The target was a bacterial NAD kinase.

Target sequence: MEITDTSSASRPTVKPPKRIQVYHHPRVERSEHLAEEITRHLRKLGADAEAVIFGDELAQARLAEQDMIIVSGGDGTMLRSGNMAAQHGVPVLGINLGRLGFLPEVDLDDWKGALARVLVGDYWLEERMMLHTEHQRGNELLGSYEVLNEAVVNRGGVARPVRLKTLIDGNELTTFVADGLIVATATGSTAYALAVGGPILPPELKNILIIPVSPHLCLDRAIVLAQGATLQIHVRTEHQAMLNADGLVYVELQDGDDVYVRMSQFVTRFARVQDPVYFYRNMTSRMNKNPSADKAK

Starting minibinder sequence: MKSLEELLKESIKIAKESKDLKEVFENAENLEDELEEYFKKDPKKFFETSDKLFKEKGLVIIIDKKNGKFTILALKN

Predicted complex (target, then binder):
Amino acid sequence: MEITDTSSASRPTVKPPKRIQVYHHPRVERSEHLAEEITRHLRKLGADAEAVIFGDELAQARLAEQDMIIVSGGDGTMLRSGNMAAQHGVPVLGINLGRLGFLPEVDLDDWKGALARVLVGDYWLEERMMLHTEHQRGNELLGSYEVLNEAVVNRGGVARPVRLKTLIDGNELTTFVADGLIVATATGSTAYALAVGGPILPPELKNILIIPVSPHLCLDRAIVLAQGATLQIHVRTEHQAMLNADGLVYVELQDGDDVYVRMSQFVTRFARVQDPVYFYRNMTSRMNKNPSADKAK
Amino acid sequence: MKSLEELLKESIKIAKESKDLKEVFENAENLEDELEEYFKKDPKKFFETSDKLFKEKGLVIIIDKKNGKFTILALKN
């Protein structure tokens, strides 16, 4: 039998990593001390490790040469580093600094054990779809952005809704009149999309999720597109409108601009030591133990 | 008891035969609870099944933000 399992045909083969950058934040002393401790430990175990501060251009120029990067923080840190590393095909291992989140899976008390497993190749790579987002004006491409969580087209500072004519593969879905429209990945389904009432999607899905923010007399539903769909948002606004990519890049939109979204050529890879069902087990536990989850509306 | 595939095919038929979104929601109302049960039971299998059926472009899954119930929409040219 030469065809034993086609469902995992795209899973990458893993090797013990040798070259590892360990990132820390410039203004977080705890992050720096942890990164130094991790780096020393990895070196003791034979890895070619270095501690790197986020934003160090010289160190980040070597990112493409790394077998893995290690970051410590919450979902925001994982988002930034996952996006950065995906452009070079480099996996990210995230260590949780104590706040419950959806993306880091190594607890602060367990990192030595987790990294010992990683260094002998006892880990797997979880691939997360990204979105390619284009801002166009007429026939002119004004910018493009790679997104791990979501692209949002929203109103600016004036409290007036935007009008967003939305097409899927050239077919009009509807015109949203809303504070914004979220275009999310499965990864993003636990971020902004969740806060506005969207469904949580399995992390391995390659479907695009669309959900409006505070819609006004228009479709007030979450929408899951078929794989491979291309989305076009035609912006109509009397006031400032914005494109927000992953909450990291903010771009002003003008009346008549178009935002196109499709599956990216890039994929974020998270290095995992927990089994694939960990996402669901800890999601339920986090919702039960998280004080914010008890207060969610 | 209908299978997930049977429910999805019925939903697709309703979506294609309805003239607008309002009619889709009205005609598919009785399928929403069963679709939601399948999604809650196994979301991965739910979307694997729907993707097989949605190889034809122009089909989407619509989810009610308030109650989480599912409806299928066929987008027409």

Nothing reported here was measured; every structure and every effect on binding is a computed prediction.

For the Val60→Thr + Ile62→Tyr + Asp64→Gln mutant, binding probably deteriorated sharply from that of the starting design. All three positions lay on the binder's first strand, where Val60 had packed against target Ile223 and Leu225, Ile62 against Arg221 and Ile223, and Asp64 had formed a salt bridge with Arg221. The mutant had no reliable pose, and no single change could be blamed. The starting design remained the parent sequence, the best so far and the basis for the next mutant.

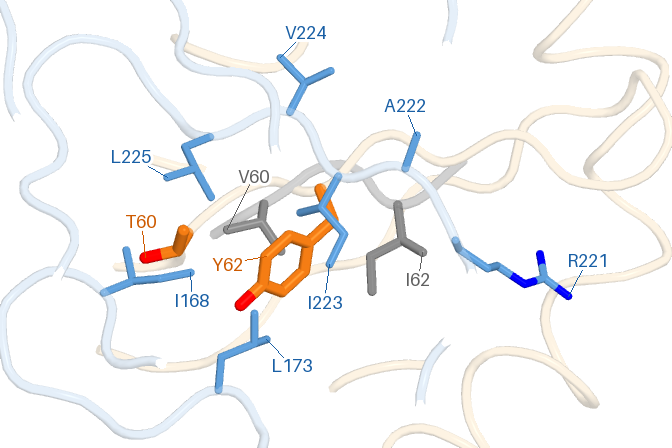
Ile62→Tyr and Val60→Thr near target Arg221, Ile223 and Leu225, with old side chains in gray, new ones in orange and target residues in blue. Only one of the repeated predictions is pictured each time, with dashes for its possible hydrogen bonds; some don't hold up in repeat predictions, and the text doesn't count them.

Introducing Phe54→Met raised predicted binding, and this mutant became the parent sequence. Both side chains, on the binder's third helix, only grazed target Ala226, while binder Val60 lost its contact with target Leu225. The contacts did not explain the gain, although flexible methionine may have fitted the edge of the interface more easily than a rigid ring.

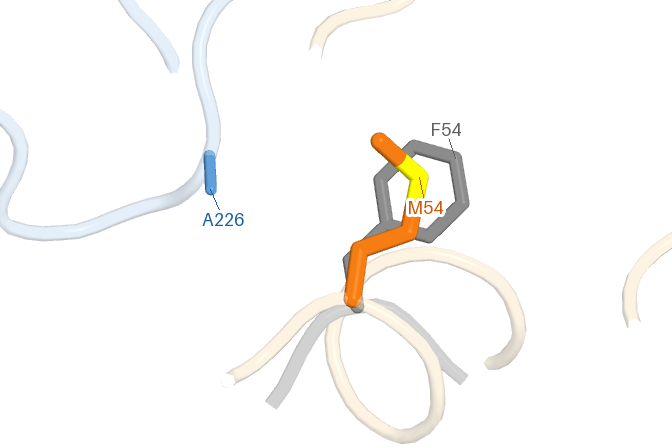
Phe54→Met beside target Ala226.

The binder was next modified by Val60→Trp, and its predicted affinity fell steeply. Valine had rested on target Ile223, whereas tryptophan reached Ile168 and Leu225 instead, and binder Leu75 lost its contact with Ile168. The large indole probably disturbed a hydrophobic patch better suited to a compact side chain.

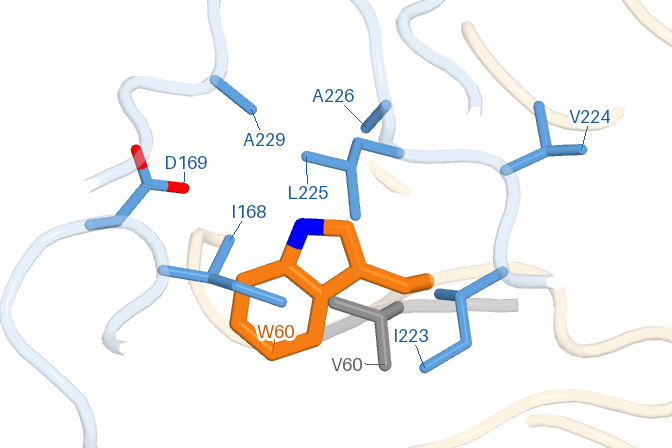
Val60→Trp among target Ile168, Ile223 and Leu225.

The Val60→Pro mutant, set against the parent sequence, was a far weaker predicted binder. No dependable pose emerged to replace the one in which valine touched target Ile223. Proline lacks an amide hydrogen and restricts the backbone, so it may have distorted the strand just where neighbouring Ile61 hydrogen-bonded to the backbone of target Val224.

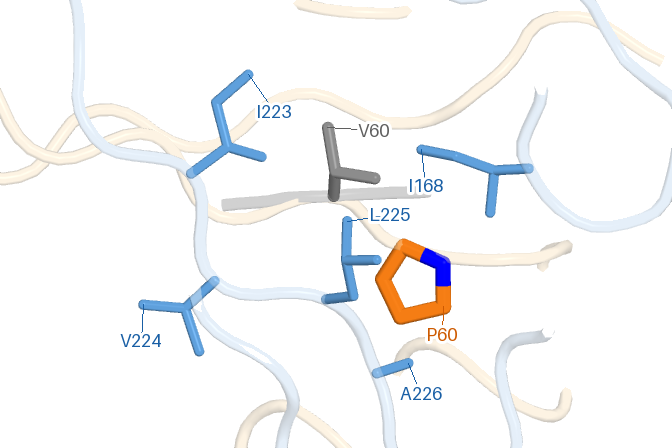
Val60→Pro beside target Ile223, Val224 and Leu225.

One would expect the Ile62→Tyr mutant to bind more weakly than the parent sequence. Tyrosine kept isoleucine's contact with target Arg221 and also reached Leu219 and Ile223, but binder Lys65 lost its hydrogen bond to the backbone of target Pro212. The ring may have gained its extra packing at the cost of unsettling the loop that followed the strand.

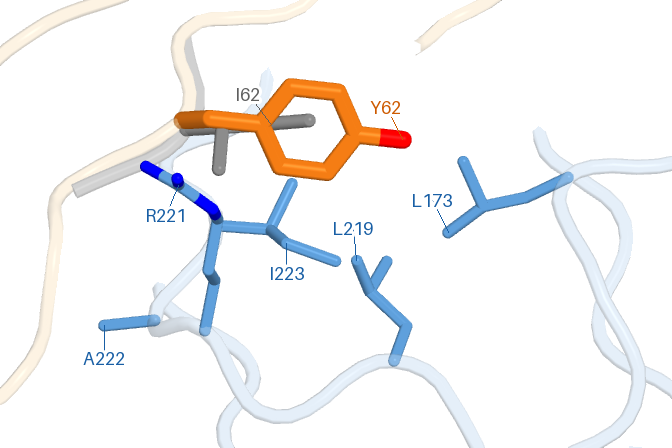
Ile62→Tyr near target Leu219, Arg221 and Ile223.

With Asp51→Ser, predicted binding deteriorated relative to the parent sequence. From the third helix, aspartate had hydrogen-bonded to target Asn207 and Gln227, whereas serine scarcely reached Gln227. Elsewhere, binder Val60 regained target Leu225 and binder Lys57 lost target Asp169. Serine was probably too short to replace the carboxylate as a hydrogen-bond partner.

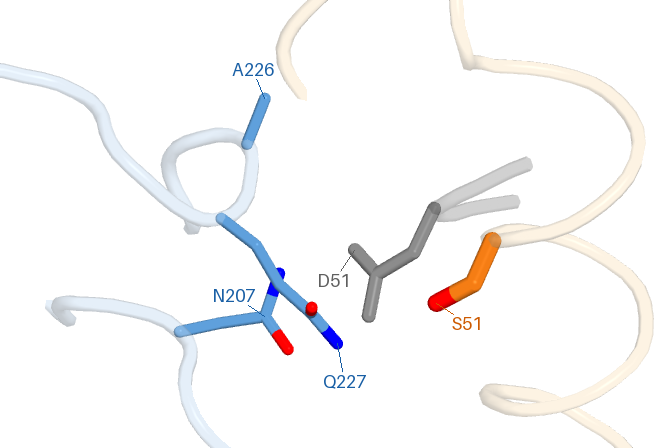
Asp51→Ser near target Asn207 and Gln227.

For the Asp64→Asn mutant, binding probably persisted about unchanged, and the parent sequence was retained. Asparagine gave up the salt bridge to target Arg221 but still packed against that residue. The charge therefore seemed dispensable when size and shape were preserved, perhaps because surface ion pairs must compete with water.

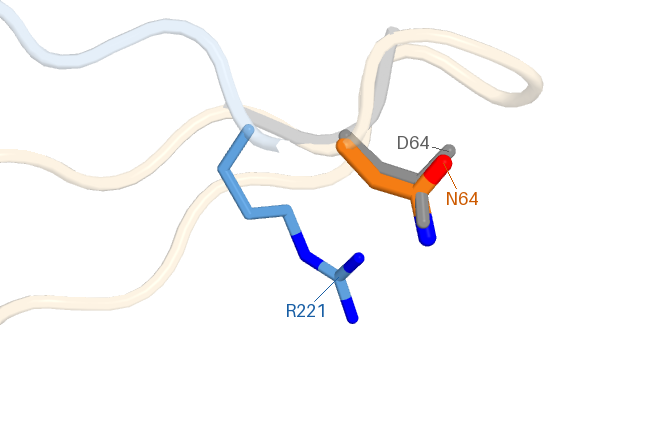
Asp64→Asn beside target Arg221.

Introducing Asn77→Leu lowered predicted binding. The binder's C-terminal asparagine had only brushed target Asn171, whereas leucine packed on Ile168 and Leu173. Binder Ile63 and Phe70 also gained contacts, with target Val224 and Pro199 respectively. However, binder Lys65 lost its packing on target Ile211 and Asp220 and its hydrogen bond to the Pro212 backbone, suggesting that a new hydrophobic contact at the terminus had compromised a more valuable site.

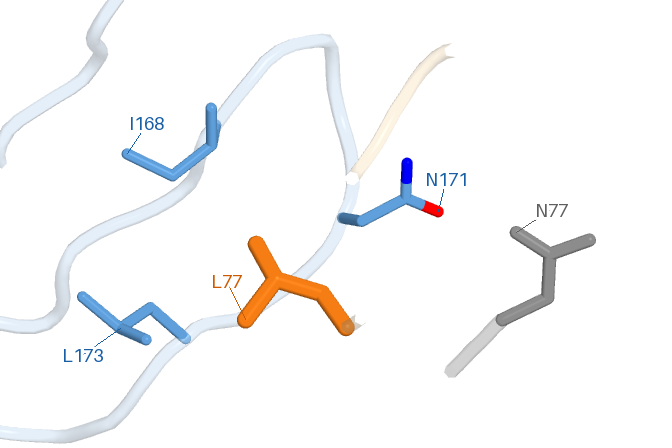
Asn77→Leu near target Ile168, Asn171 and Leu173, with the old binder laid onto the new pose.

When the binder was modified by Val60→Gly, its predicted affinity fell. Glycine lost the packing on target Ile223 and made only glancing contact with Val224, Leu225 and Ala226, although binder Leu73 picked up target Leu173. Together with the tryptophan and proline mutants, this suggested that position 60 needed a modest hydrophobic side chain that favored a strand.

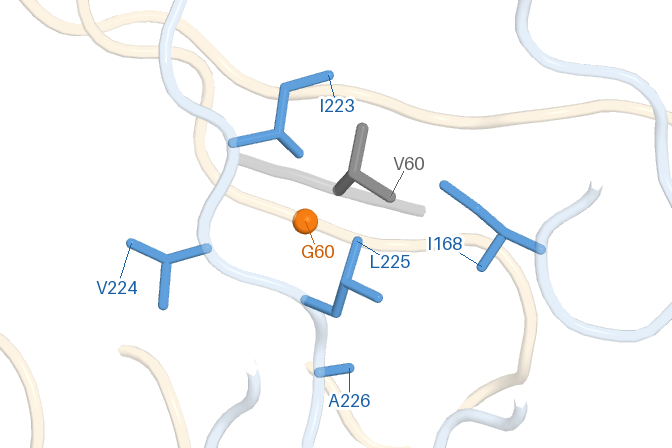
Val60→Gly near target Ile223, Val224, Leu225 and Ala226.

Set against the parent sequence, the Phe47→Tyr + Ile61→Leu + Asn67→Asp mutant was a far stronger predicted binder, and all three changes were carried forward. On the third helix, Tyr47 kept phenylalanine's contacts with target Leu201 and Leu205 but exchanged Val224 for Pro202. On the strand, Leu61 preserved the backbone hydrogen bond to Val224 and added packing against it. Loop position 67 had no persistent target contact before or after.

Elsewhere, binder Asp51 gained a hydrogen bond to the backbone of target Gln227 and Met54 settled onto Ala226, while binder Pro43 and Lys57 lost target Pro202 and Asp169 respectively. Tyrosine and leucine may have shared the hydrophobic surface more effectively, but none of the changes was tested alone, so the credit belonged to the set.

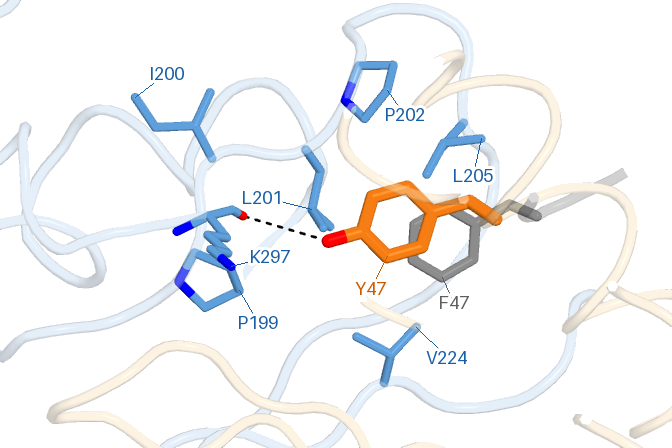
Phe47→Tyr among target Leu201, Pro202, Leu205 and Val224.

The Gly58→Lys + Phe70→Trp + Asn77→Leu mutant would be expected to bind much more weakly than the new parent sequence. Lys58, like the loop glycine it replaced, made no lasting target contact. Trp70, on the second strand, reached target Pro199, and Leu77 again packed on Ile168 and Leu173. The pose shifted, bringing new contacts along the third helix, but binder Lys65 lost its hydrogen bond to the backbone of target Val196 and its packing on Ile211 and Asp220. The added contacts apparently did not make up for those losses.

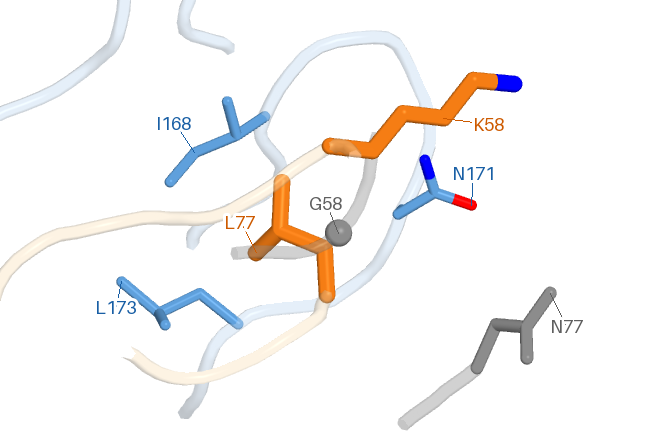
Asn77→Leu and Gly58→Lys, with target Ile168, Asn171 and Leu173 drawn and the old binder laid onto the new pose.

With Phe70→Trp alone, predicted binding also deteriorated greatly. Phenylalanine had made no stable target contact, and the mutant could not be placed with confidence. The contacts thus offered no explanation, though the larger ring may have strained the binder's own packing.

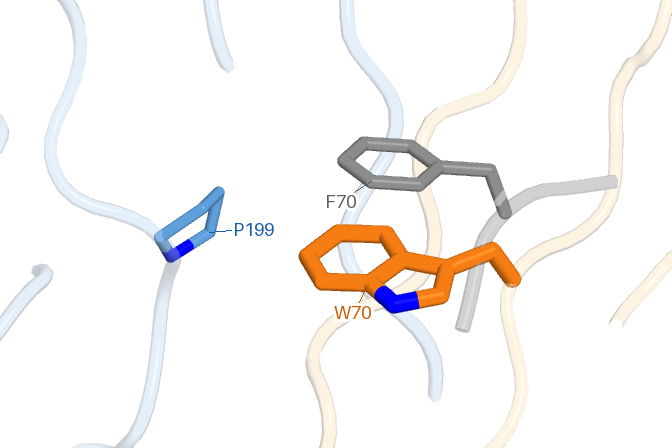
Phe70→Trp near target Pro199.

For the Gly58→Lys mutant, binding probably deteriorated severely. Glycine had no regular contact with the target, yet its replacement left no reliable pose. Because glycine tolerates backbone angles that are costly for other residues, it may have been needed for the turn between the third helix and the first strand.

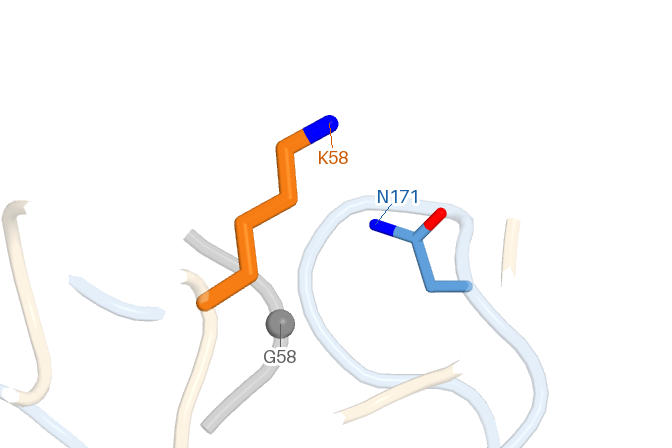
Gly58→Lys, with target Asn171 drawn.

Introducing Glu36→Asp + Asp64→Gln + Asn77→Leu greatly lowered predicted binding. Position 36, on the second helix, remained without steady target contacts. Gln64 replaced the salt bridge to target Arg221 with a hydrogen bond, and Leu77 packed on Ile168, Asn171 and Leu173. The pose moved and binder Phe70 reached target Pro199, while binder Lys65 again lost Val196, Ile211 and Asp220. This resembled the earlier Leu77 mutants, but the individual contributions could not be separated.

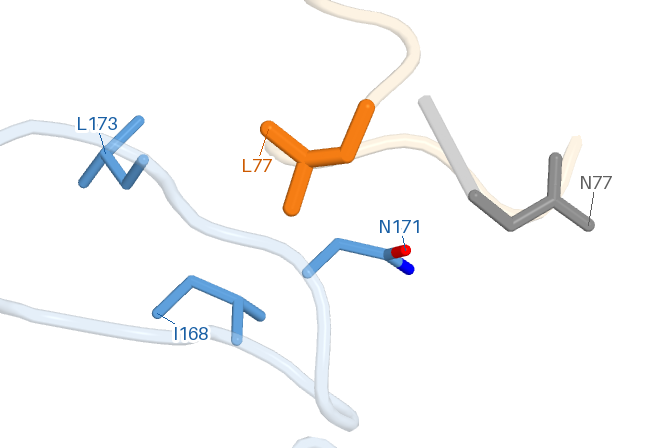
Asn77→Leu beside target Ile168, Asn171 and Leu173, with the old binder laid onto the new pose.

Asn77→Leu was then made alone in the current parent sequence, and predicted affinity fell steeply. Leucine once more exchanged a slight touch on target Asn171 for packing on Ile168 and Leu173. Binder Lys55 gained target Gln227, but Ile62 lost target Ile223, and Lys65 lost Ile211 and its hydrogen bond to Val196. Every mutant containing Leu77 had eroded the Lys65 contacts, suggesting that the two sites were hard to satisfy together.

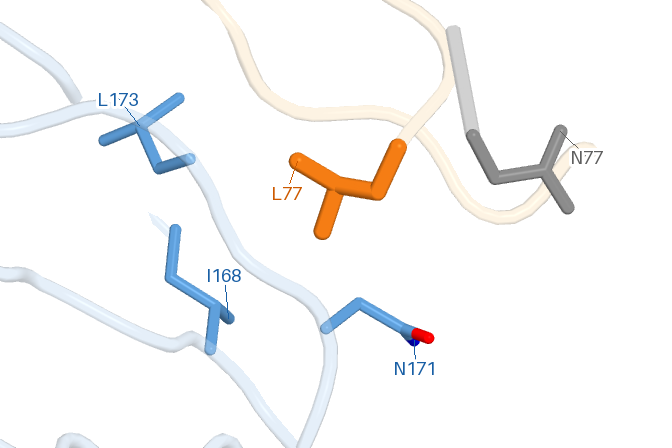
Asn77→Leu with target Ile168, Asn171 and Leu173, the old binder superimposed on the new pose.

The Lys13→Glu mutant, set against the parent sequence, was a much weaker predicted binder. Neither side chain, on the first helix, made a sustained target contact. Binder Leu21 gained target Leu219, while Lys65 lost its packing on target Arg221 and Leu75 lost Ile168 and Asn171. The effect was presumably indirect, perhaps through altered charge balance within the binder, and the contacts did not reveal its cause.

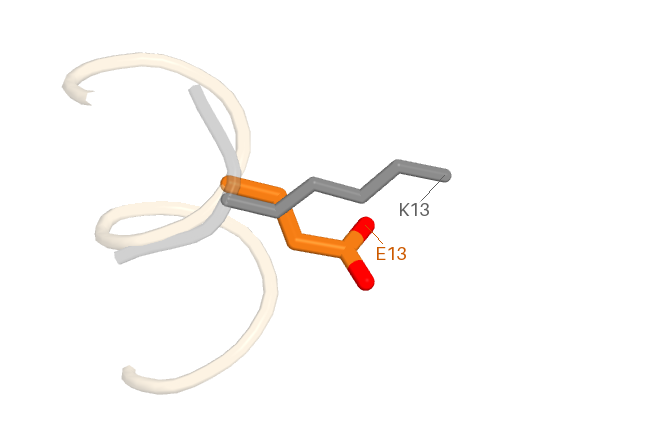
Lys13→Glu, with no target residue close enough to be drawn.

The best design overall therefore carried Phe47→Tyr + Phe54→Met + Ile61→Leu + Asn67→Asp. It had a confidently modelled interface and was predicted to bind far better than the starting design.

Final sequence: MKSLEELLKESIKIAKESKDLKEVFENAENLEDELEEYFKKDPKKFYETSDKLMKEKGLVLIIDKKDGKFTILALKN

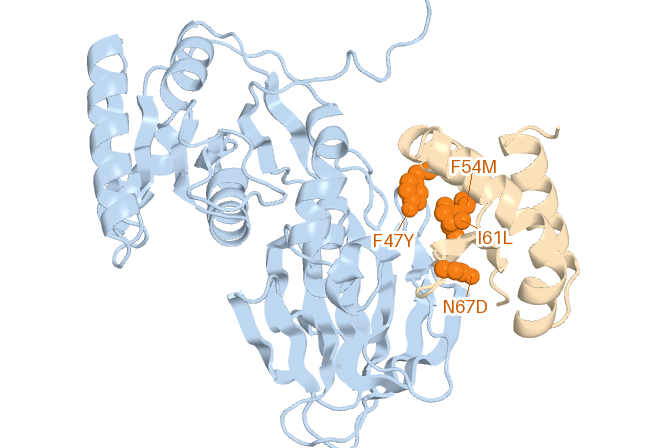
The whole final complex, with the target in pale blue, the binder in pale orange and side chains that differ from the start as orange spheres.

For this target, the predictions favored a binder strand paired with the target's own, through backbone hydrogen bonds from Leu61 to target Val224 and from Ile63 to target Ala222. Compact aliphatic side chains at binder positions 60 and 62 suited target Ile223, while Asp or Asn at 64 suited target Arg221, against which binder Phe25 also packed. Binder Lys65, never itself changed, appeared to be an anchor, forming a salt bridge with target Asp220 and a hydrogen bond to the Val196 backbone.

On the third helix, the favored arrangement placed an aromatic residue at 47 over target Leu201, Pro202 and Leu205, aspartate at 51 against Asn207 and Gln227, and methionine at 54 on Ala226. Binder Lys44 paired with target Glu204, and binder Leu75 covered target Ile168 and Leu173.

The predictions disfavored tryptophan, proline or glycine at binder position 60, tyrosine at 62, serine at 51 and leucine at 77. They also favored keeping binder Lys13, Gly58 and Phe70, although these made no steady contact with the target. Extra hydrophobic contact was consistently a poor bargain when it came with a loss of contacts at Lys65.